Engineer: This site on PhoB, the phosphate regulon transcriptional regulatory protein, mixes acidic side chains, polar loops and exposed hydrophobic patches. How does a 66-residue minibinder match all three?

The target is: MEEDKKKTVLVIEDEIVLRDLIVEKLEETSVETIVASTAQEGELKIKEQHPSLILLDIMLPGGMNGFDLLEQLKRDPILKSIPVIVLTNLSTEHKTATEIGAIDYIVKSNISLDEVALKVKNHLQ

The starting binder is: RISTREYLEIRREAAREANREYERFRRRAIREGRYNRRNMRRLFREFRGIYRGLLAAGLAEAARRQ

In silico complex, binder last:
Amino acid sequence: MEEDKKKTVLVIEDEIVLRDLIVEKLEETSVETIVASTAQEGELKIKEQHPSLILLDIMLPGGMNGFDLLEQLKRDPILKSIPVIVLTNLSTEHKTATEIGAIDYIVKSNISLDEVALKVKNHLQ
Amino acid sequence: RISTREYLEIRREAAREANREYERFRRRAIREGRYNRRNMRRLFREFRGIYRGLLAAGLAEAARRQ
Repeated sequence: MEEDKKKTVLVIEDEIVLRDLIVEKLEETSVETIVASTAQEGELKIKEQHPSLILLDIMLPGGMNGFDLLEQLKRDPILKSIPVIVLTNLSTEHKTATEIGAIDYIVKSNISLDEVALKVKNHLQ
Repeated sequence: RISTREYLEIRREAAREANREYERFRRRAIREGRYNRRNMRRLFREFRGIYRGLLAAGLAEAARRQ
């Protein structure tokens, strides 16, 4: 039964209240989640756990932002196959995200959390 | 106590205002030939600061109305 195995989504978001809401909505759809609050933490978890999909905020604390992480992933011959959806407050960088290799760009203020979960589900196999 | 709906609305307002400020910075950077990946890191830090400041202010205002 191919649908017996849960997909794992990594959510890289440092706004804890929002991240918890996103995780709650994703897990209502039988998705397992793992979380990270920085690009560096996200990078480690990607290498360790090889998630099926990454939700990536580009507005992360520290010296490394989400586009830096996205570029690193898409240069890596193994990790580049993992789909990345940018989920962010910033409304104007869709073209940059697509050029680097994101498969979707979602502005958090324009969409409900139910719609985020649906987009994630649609991108999973 | 601030509900999930109030939180999300306050967040949306903060994000909208931060995007207006970011767009001003972005347009100026493009006009001045400074819109590149390195300068983008600085613009992102500025956006983040504006957004989080507005979010904190909105949450504090909502709490005072309780």

Analyst: We can compare each design with the current lead. Every structure and binding outcome here is a prediction from a modeled interface, not a measurement.

Engineer: In the binder's first helix, T4 rests on target L21. What happens to affinity with T to S at position 4?

Analyst: Predicted affinity holds steady. Serine still reaches target L21, so the extra methyl seems dispensable. The lead keeps threonine.

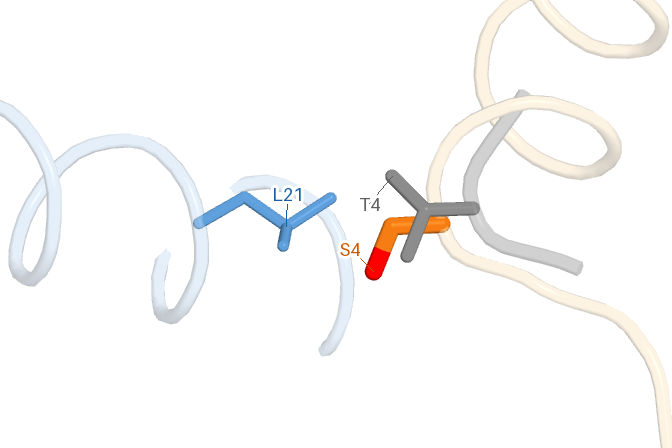
T to S at position 4 beside target L21, with the old side chain gray, the new one orange and target residues blue. Dashes in these pictures mark polar contacts in a single prediction; the text counts only contacts that most of the models share.

Engineer: Binder N19, in the same helix, hydrogen-bonds to target N89 and S91. Gain, loss or no change from N to A at position 19?

Analyst: No predicted change. Alanine loses those bonds and only grazes target N89 and L90, suggesting that the amide adds little net benefit. Asparagine stays.

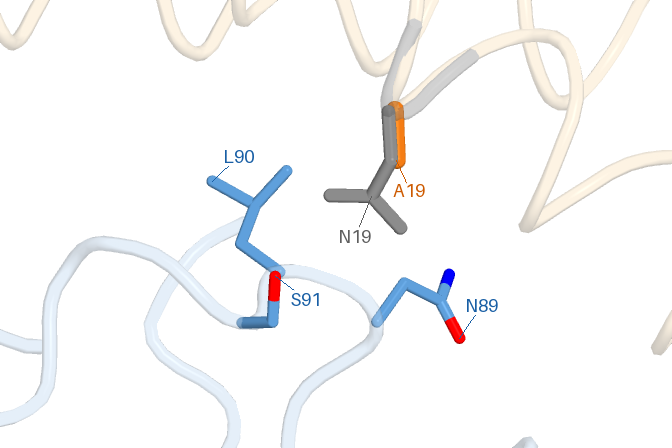
N to A at position 19, with target N89, L90 and S91.

Engineer: Binder E23 has no stable target contact. Does E to S at position 23 gain or lose affinity?

Analyst: Neither, as modeled. Serine merely brushes target T92, probably too lightly to matter, and is not adopted.

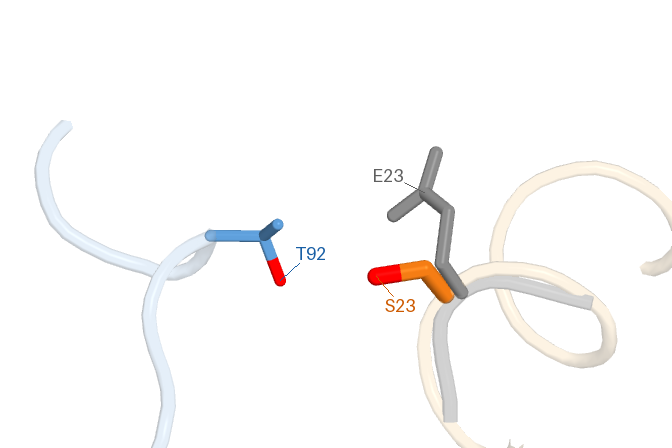
E to S at position 23, with target T92.

Engineer: In the binder's second helix, L55 grazes target E15. Is L to F at position 55 bad news?

Analyst: Yes, predicted binding weakens, so leucine stays. The ring also just grazes E15, while binder Y7 and Y51 lose packing against target L18 and E15, respectively. Its bulk may disturb these neighbors.

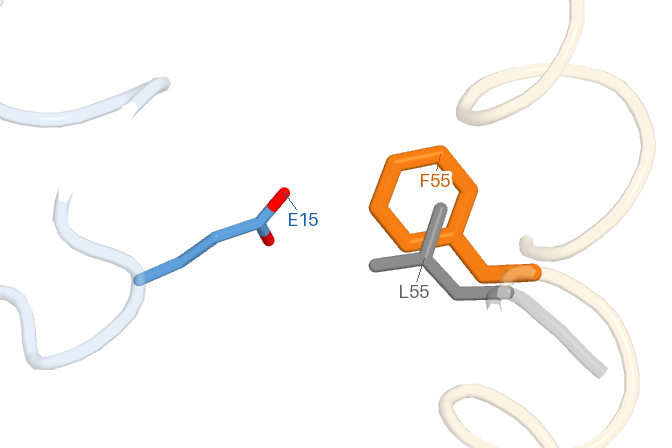
L to F at position 55, with target E15.

Engineer: Binder R12, in the first helix, lies against target S109. What does R to S at position 12 do to affinity?

Analyst: Predicted affinity rises, and this becomes the current lead. Serine touches the same residue, so contacts don't explain the gain. Removing a positive charge in the vicinity of target K108 might help.

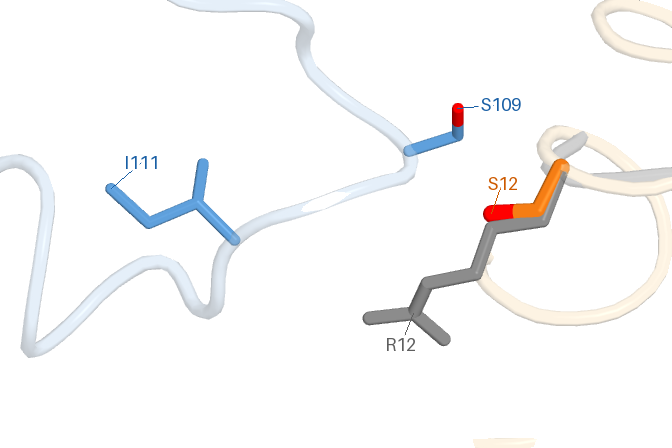
R to S at position 12, with target S109 and I111.

Engineer: Binder F47, in the second helix, sits against target M59, N89 and L90. Gain, loss or no change from F to W at position 47?

Analyst: A predicted loss. Tryptophan keeps those partners, but binder N19 loses its hydrogen bonds to target S91, perhaps because the larger ring shifts the fit against that loop. Phenylalanine stays.

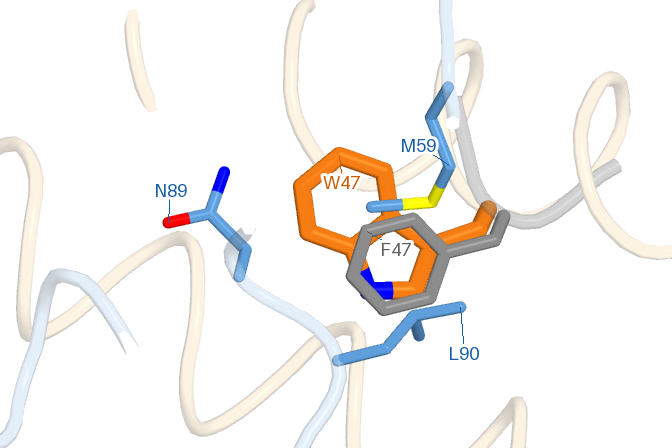
F to W at position 47, with target M59, N89 and L90.

Engineer: Binder N19 bonds to target N89 and S91 and touches L90. Tell me whether N to D at position 19 gains or loses affinity.

Analyst: It gains predicted affinity and becomes the current lead. Aspartate bonds to the backbone and side chain of target S91, and its charge probably makes it a stronger acceptor. The gain comes despite binder F47 losing its packing.

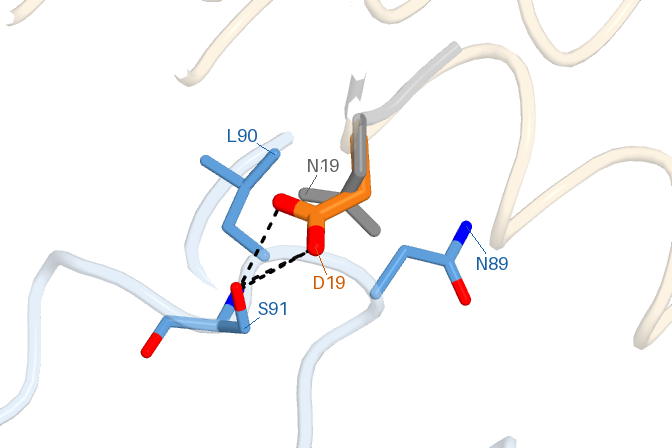
N to D at position 19, with target N89, L90 and S91.

Engineer: The binder's first-helix R11 touches target E15, L18 and the like-charged K108, and hydrogen-bonds to N89. Is R to Y at position 11 bad news?

Analyst: Yes, modeled binding weakens, and arginine stays. Tyrosine keeps the bond to target N89, but both it and binder Y51 lose contact with target E15. That may outweigh any relief from charge repulsion.

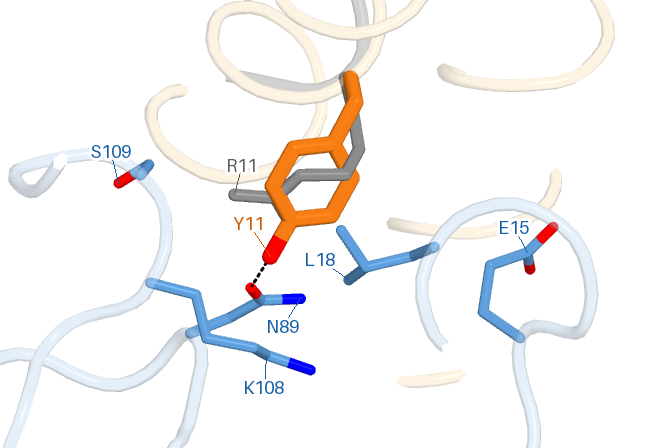
R to Y at position 11, with target E15, L18, N89 and K108.

Engineer: Binder S12 rests on target S109. What happens with S to L at position 12?

Analyst: Predicted affinity holds steady, and serine stays. Leucine makes the same contact, which suggests the earlier gain comes from removing arginine rather than from anything special about serine.

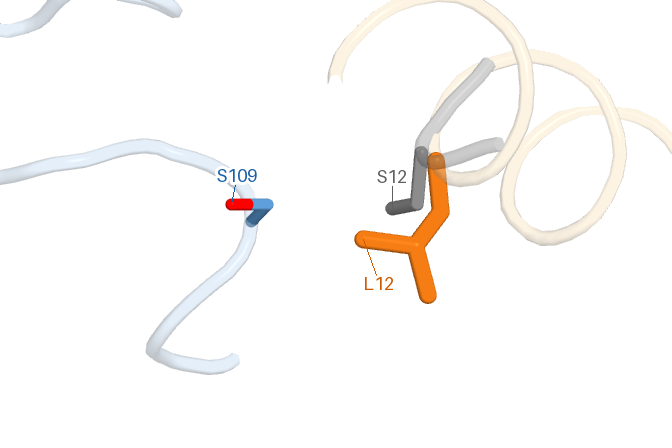
S to L at position 12, with target S109.

Engineer: Binder D19 touches target L90 and bonds to S91. Gain, loss or no change from D to E at position 19?

Analyst: A computed loss, so aspartate stays. Glutamate keeps those contacts and binder F47 regains its packing, but binder Y22, E23 and R26 lose packing at target T92 and E93. The longer side chain may displace the helix.

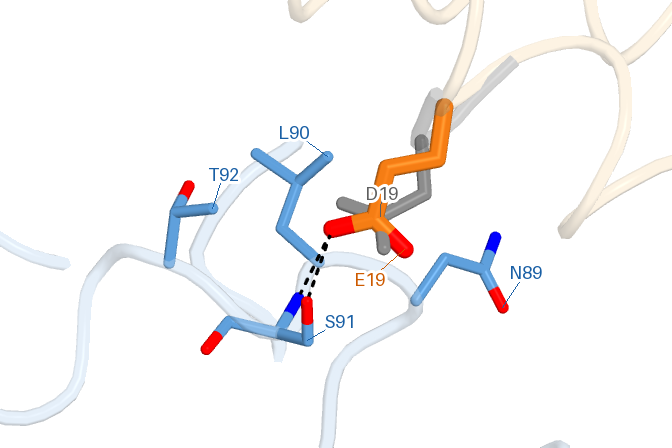
D to E at position 19, with target L90, S91 and T92.

Engineer: Binder R11 spans target E15, L18, N89 and K108. Does R to K at position 11 gain or lose affinity?

Analyst: It loses a great deal of predicted affinity and is dropped. Lysine forms a salt bridge with target E15 but lacks the N89 bond and remains near K108. Charge alone apparently cannot replace arginine's broad, hydrogen-bonding tip.

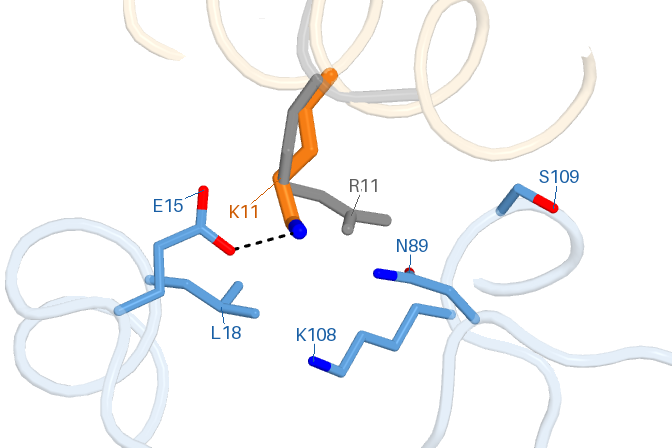
R to K at position 11, with target E15, L18, N89 and K108.

Engineer: The binder's second-helix Y51 lies against target E15 and hydrogen-bonds to it. Is Y to F at position 51 bad news?

Analyst: Neither good nor bad for predicted binding. Phenylalanine keeps the packing without the bond, so the hydroxyl looks optional. The lead retains tyrosine.

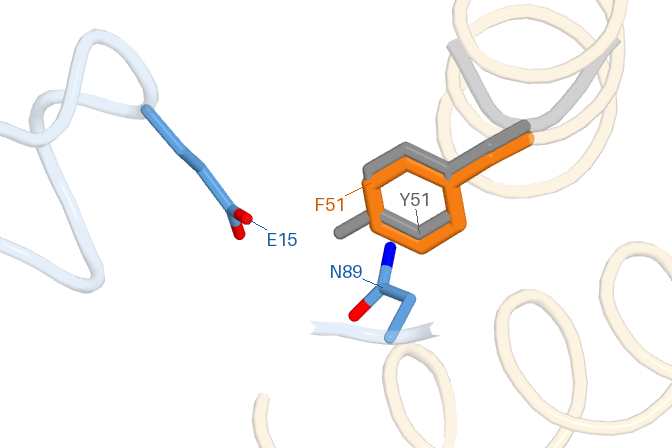
Y to F at position 51, with target E15 and N89.

Engineer: What happens if that ring against target E15 goes entirely, with Y to R at position 51?

Analyst: Predicted affinity falls, and tyrosine stays. Arginine forms a salt bridge with target E15 and touches N89, but apparently cannot replace the ring's packing. Binder Y7 loses contacts too, though it also does so in the phenylalanine design.

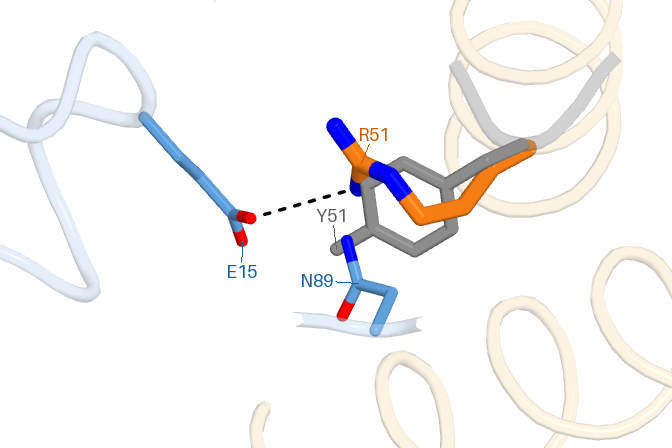
Y to R at position 51, with target E15 and N89.

Engineer: Back to binder D19, bonded to target S91. Gain, loss or no change from D to P at position 19?

Analyst: A large predicted loss, so aspartate stays. Proline loses the bonds and only skims target N89 and L90. Alanine has similarly sparse contacts yet matches asparagine, so proline probably also distorts the helix.

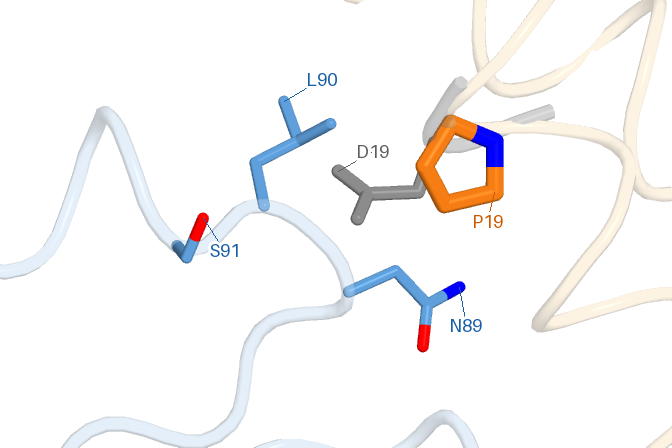
D to P at position 19, with target N89, L90 and S91.

Engineer: Binder R11 touches target E15 and bonds to N89. Does R to W at position 11 gain or lose affinity?

Analyst: It loses predicted affinity and is set aside. Tryptophan lies against target L18, K108 and S109, which seems a poor exchange for E15 and N89.

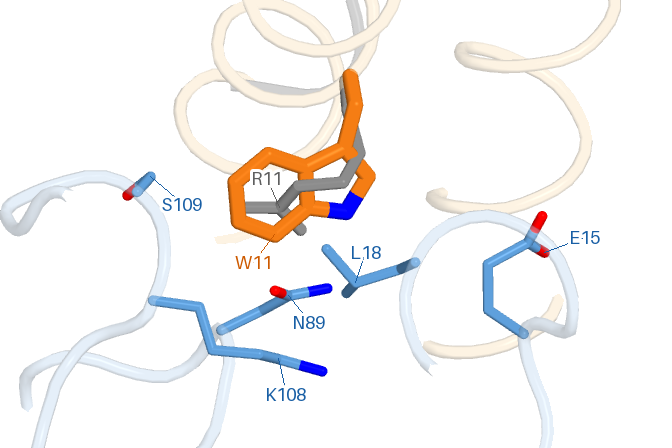
R to W at position 11, with target E15, L18, N89, K108 and S109.

Engineer: In the binder's loop, Y35 hydrogen-bonds to target E93. Is Y to V at position 35 bad news?

Analyst: No, expected binding is about the same. Valine has no lasting target contact, but binder Y22 and R26 also engage target E93, perhaps making this bond redundant. Tyrosine stays.

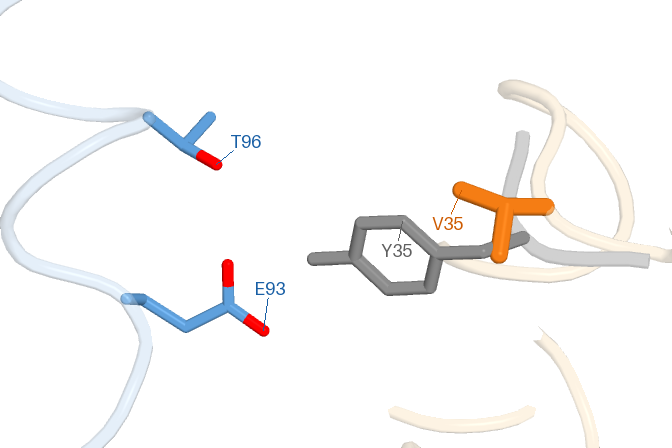
Y to V at position 35, with target E93 and T96.

Engineer: Given binder R11's contacts with target E15, L18, N89 and K108, what happens with R to M at position 11?

Analyst: Predicted affinity falls sharply, and arginine stays. Methionine touches target L18, K108 and I111 but leaves E15 and N89. A hydrophobic chain evidently serves only part of this mixed surface.

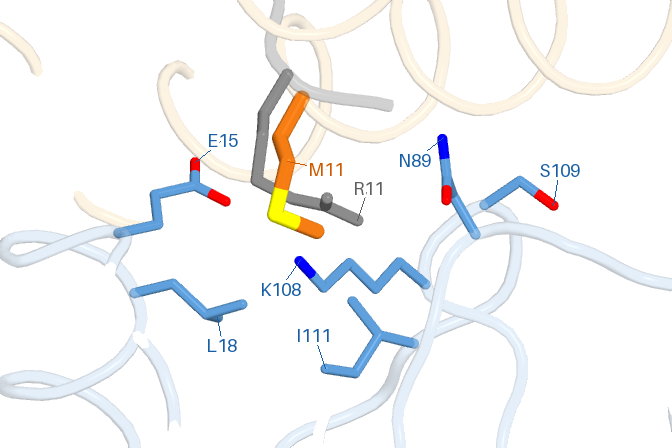
R to M at position 11, with target E15, L18, N89, K108 and I111.

Engineer: The binder's second-helix M40 rests on target F67. Gain, loss or no change from M to Q at position 40?

Analyst: A predicted gain, making this the current lead. Glutamine still meets target F67 and adds a hydrogen bond to E93, while binder R41 gains packing against target D68. A similar length with a polar tip probably suits this boundary between aromatic and acidic residues.

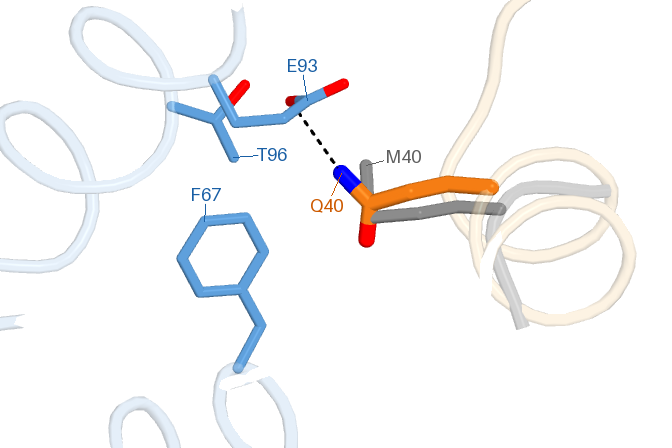
M to Q at position 40, with target F67, E93 and T96.

Engineer: Which design is best overall?

Analyst: The one combining three mutations: R to S at position 12, N to D at position 19 and M to Q at position 40. Its predicted binding is far better than the starting binder's.

Its sequence is: RISTREYLEIRSEAAREADREYERFRRRAIREGRYNRRNQRRLFREFRGIYRGLLAAGLAEAARRQ

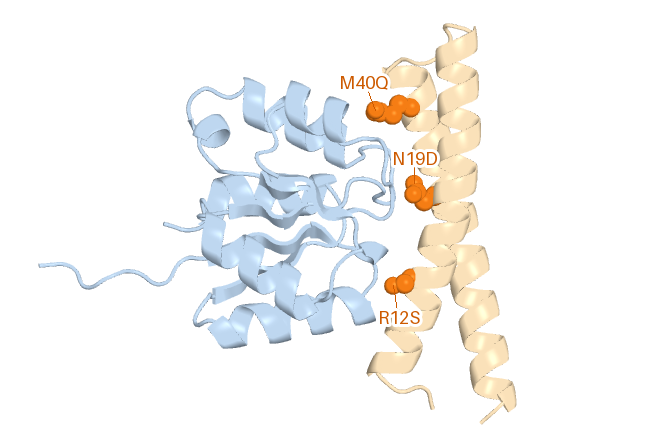
The final complex, with the target pale blue, the binder pale orange and the side chains that differ from the start as orange spheres.

Engineer: What does this target want from a binder?

Analyst: The predictions favor a binder with arginine at 11 to reach target E15 and N89, aspartate at 19 for target S91, and glutamine at 40 between target F67 and E93. They also favor an aromatic ring at binder position 51, and serine or leucine over arginine at 12.

In the model, binder Y7 covers target V17, L18 and L21, and binder F44 sits among target I58, M59, F67 and L90. Binder R26, R37, R41, R48 and R52 pair with the target's acidic residues. No mutation tests these positions, so their importance is inferred.

On the binder, the predictions disfavor larger rings at 47 and 55, glutamate or proline at 19, and every tested replacement at 11. They also caution against trading an existing fit for a salt bridge: lysine at 11 and arginine at 51 each make one, and both lower predicted affinity.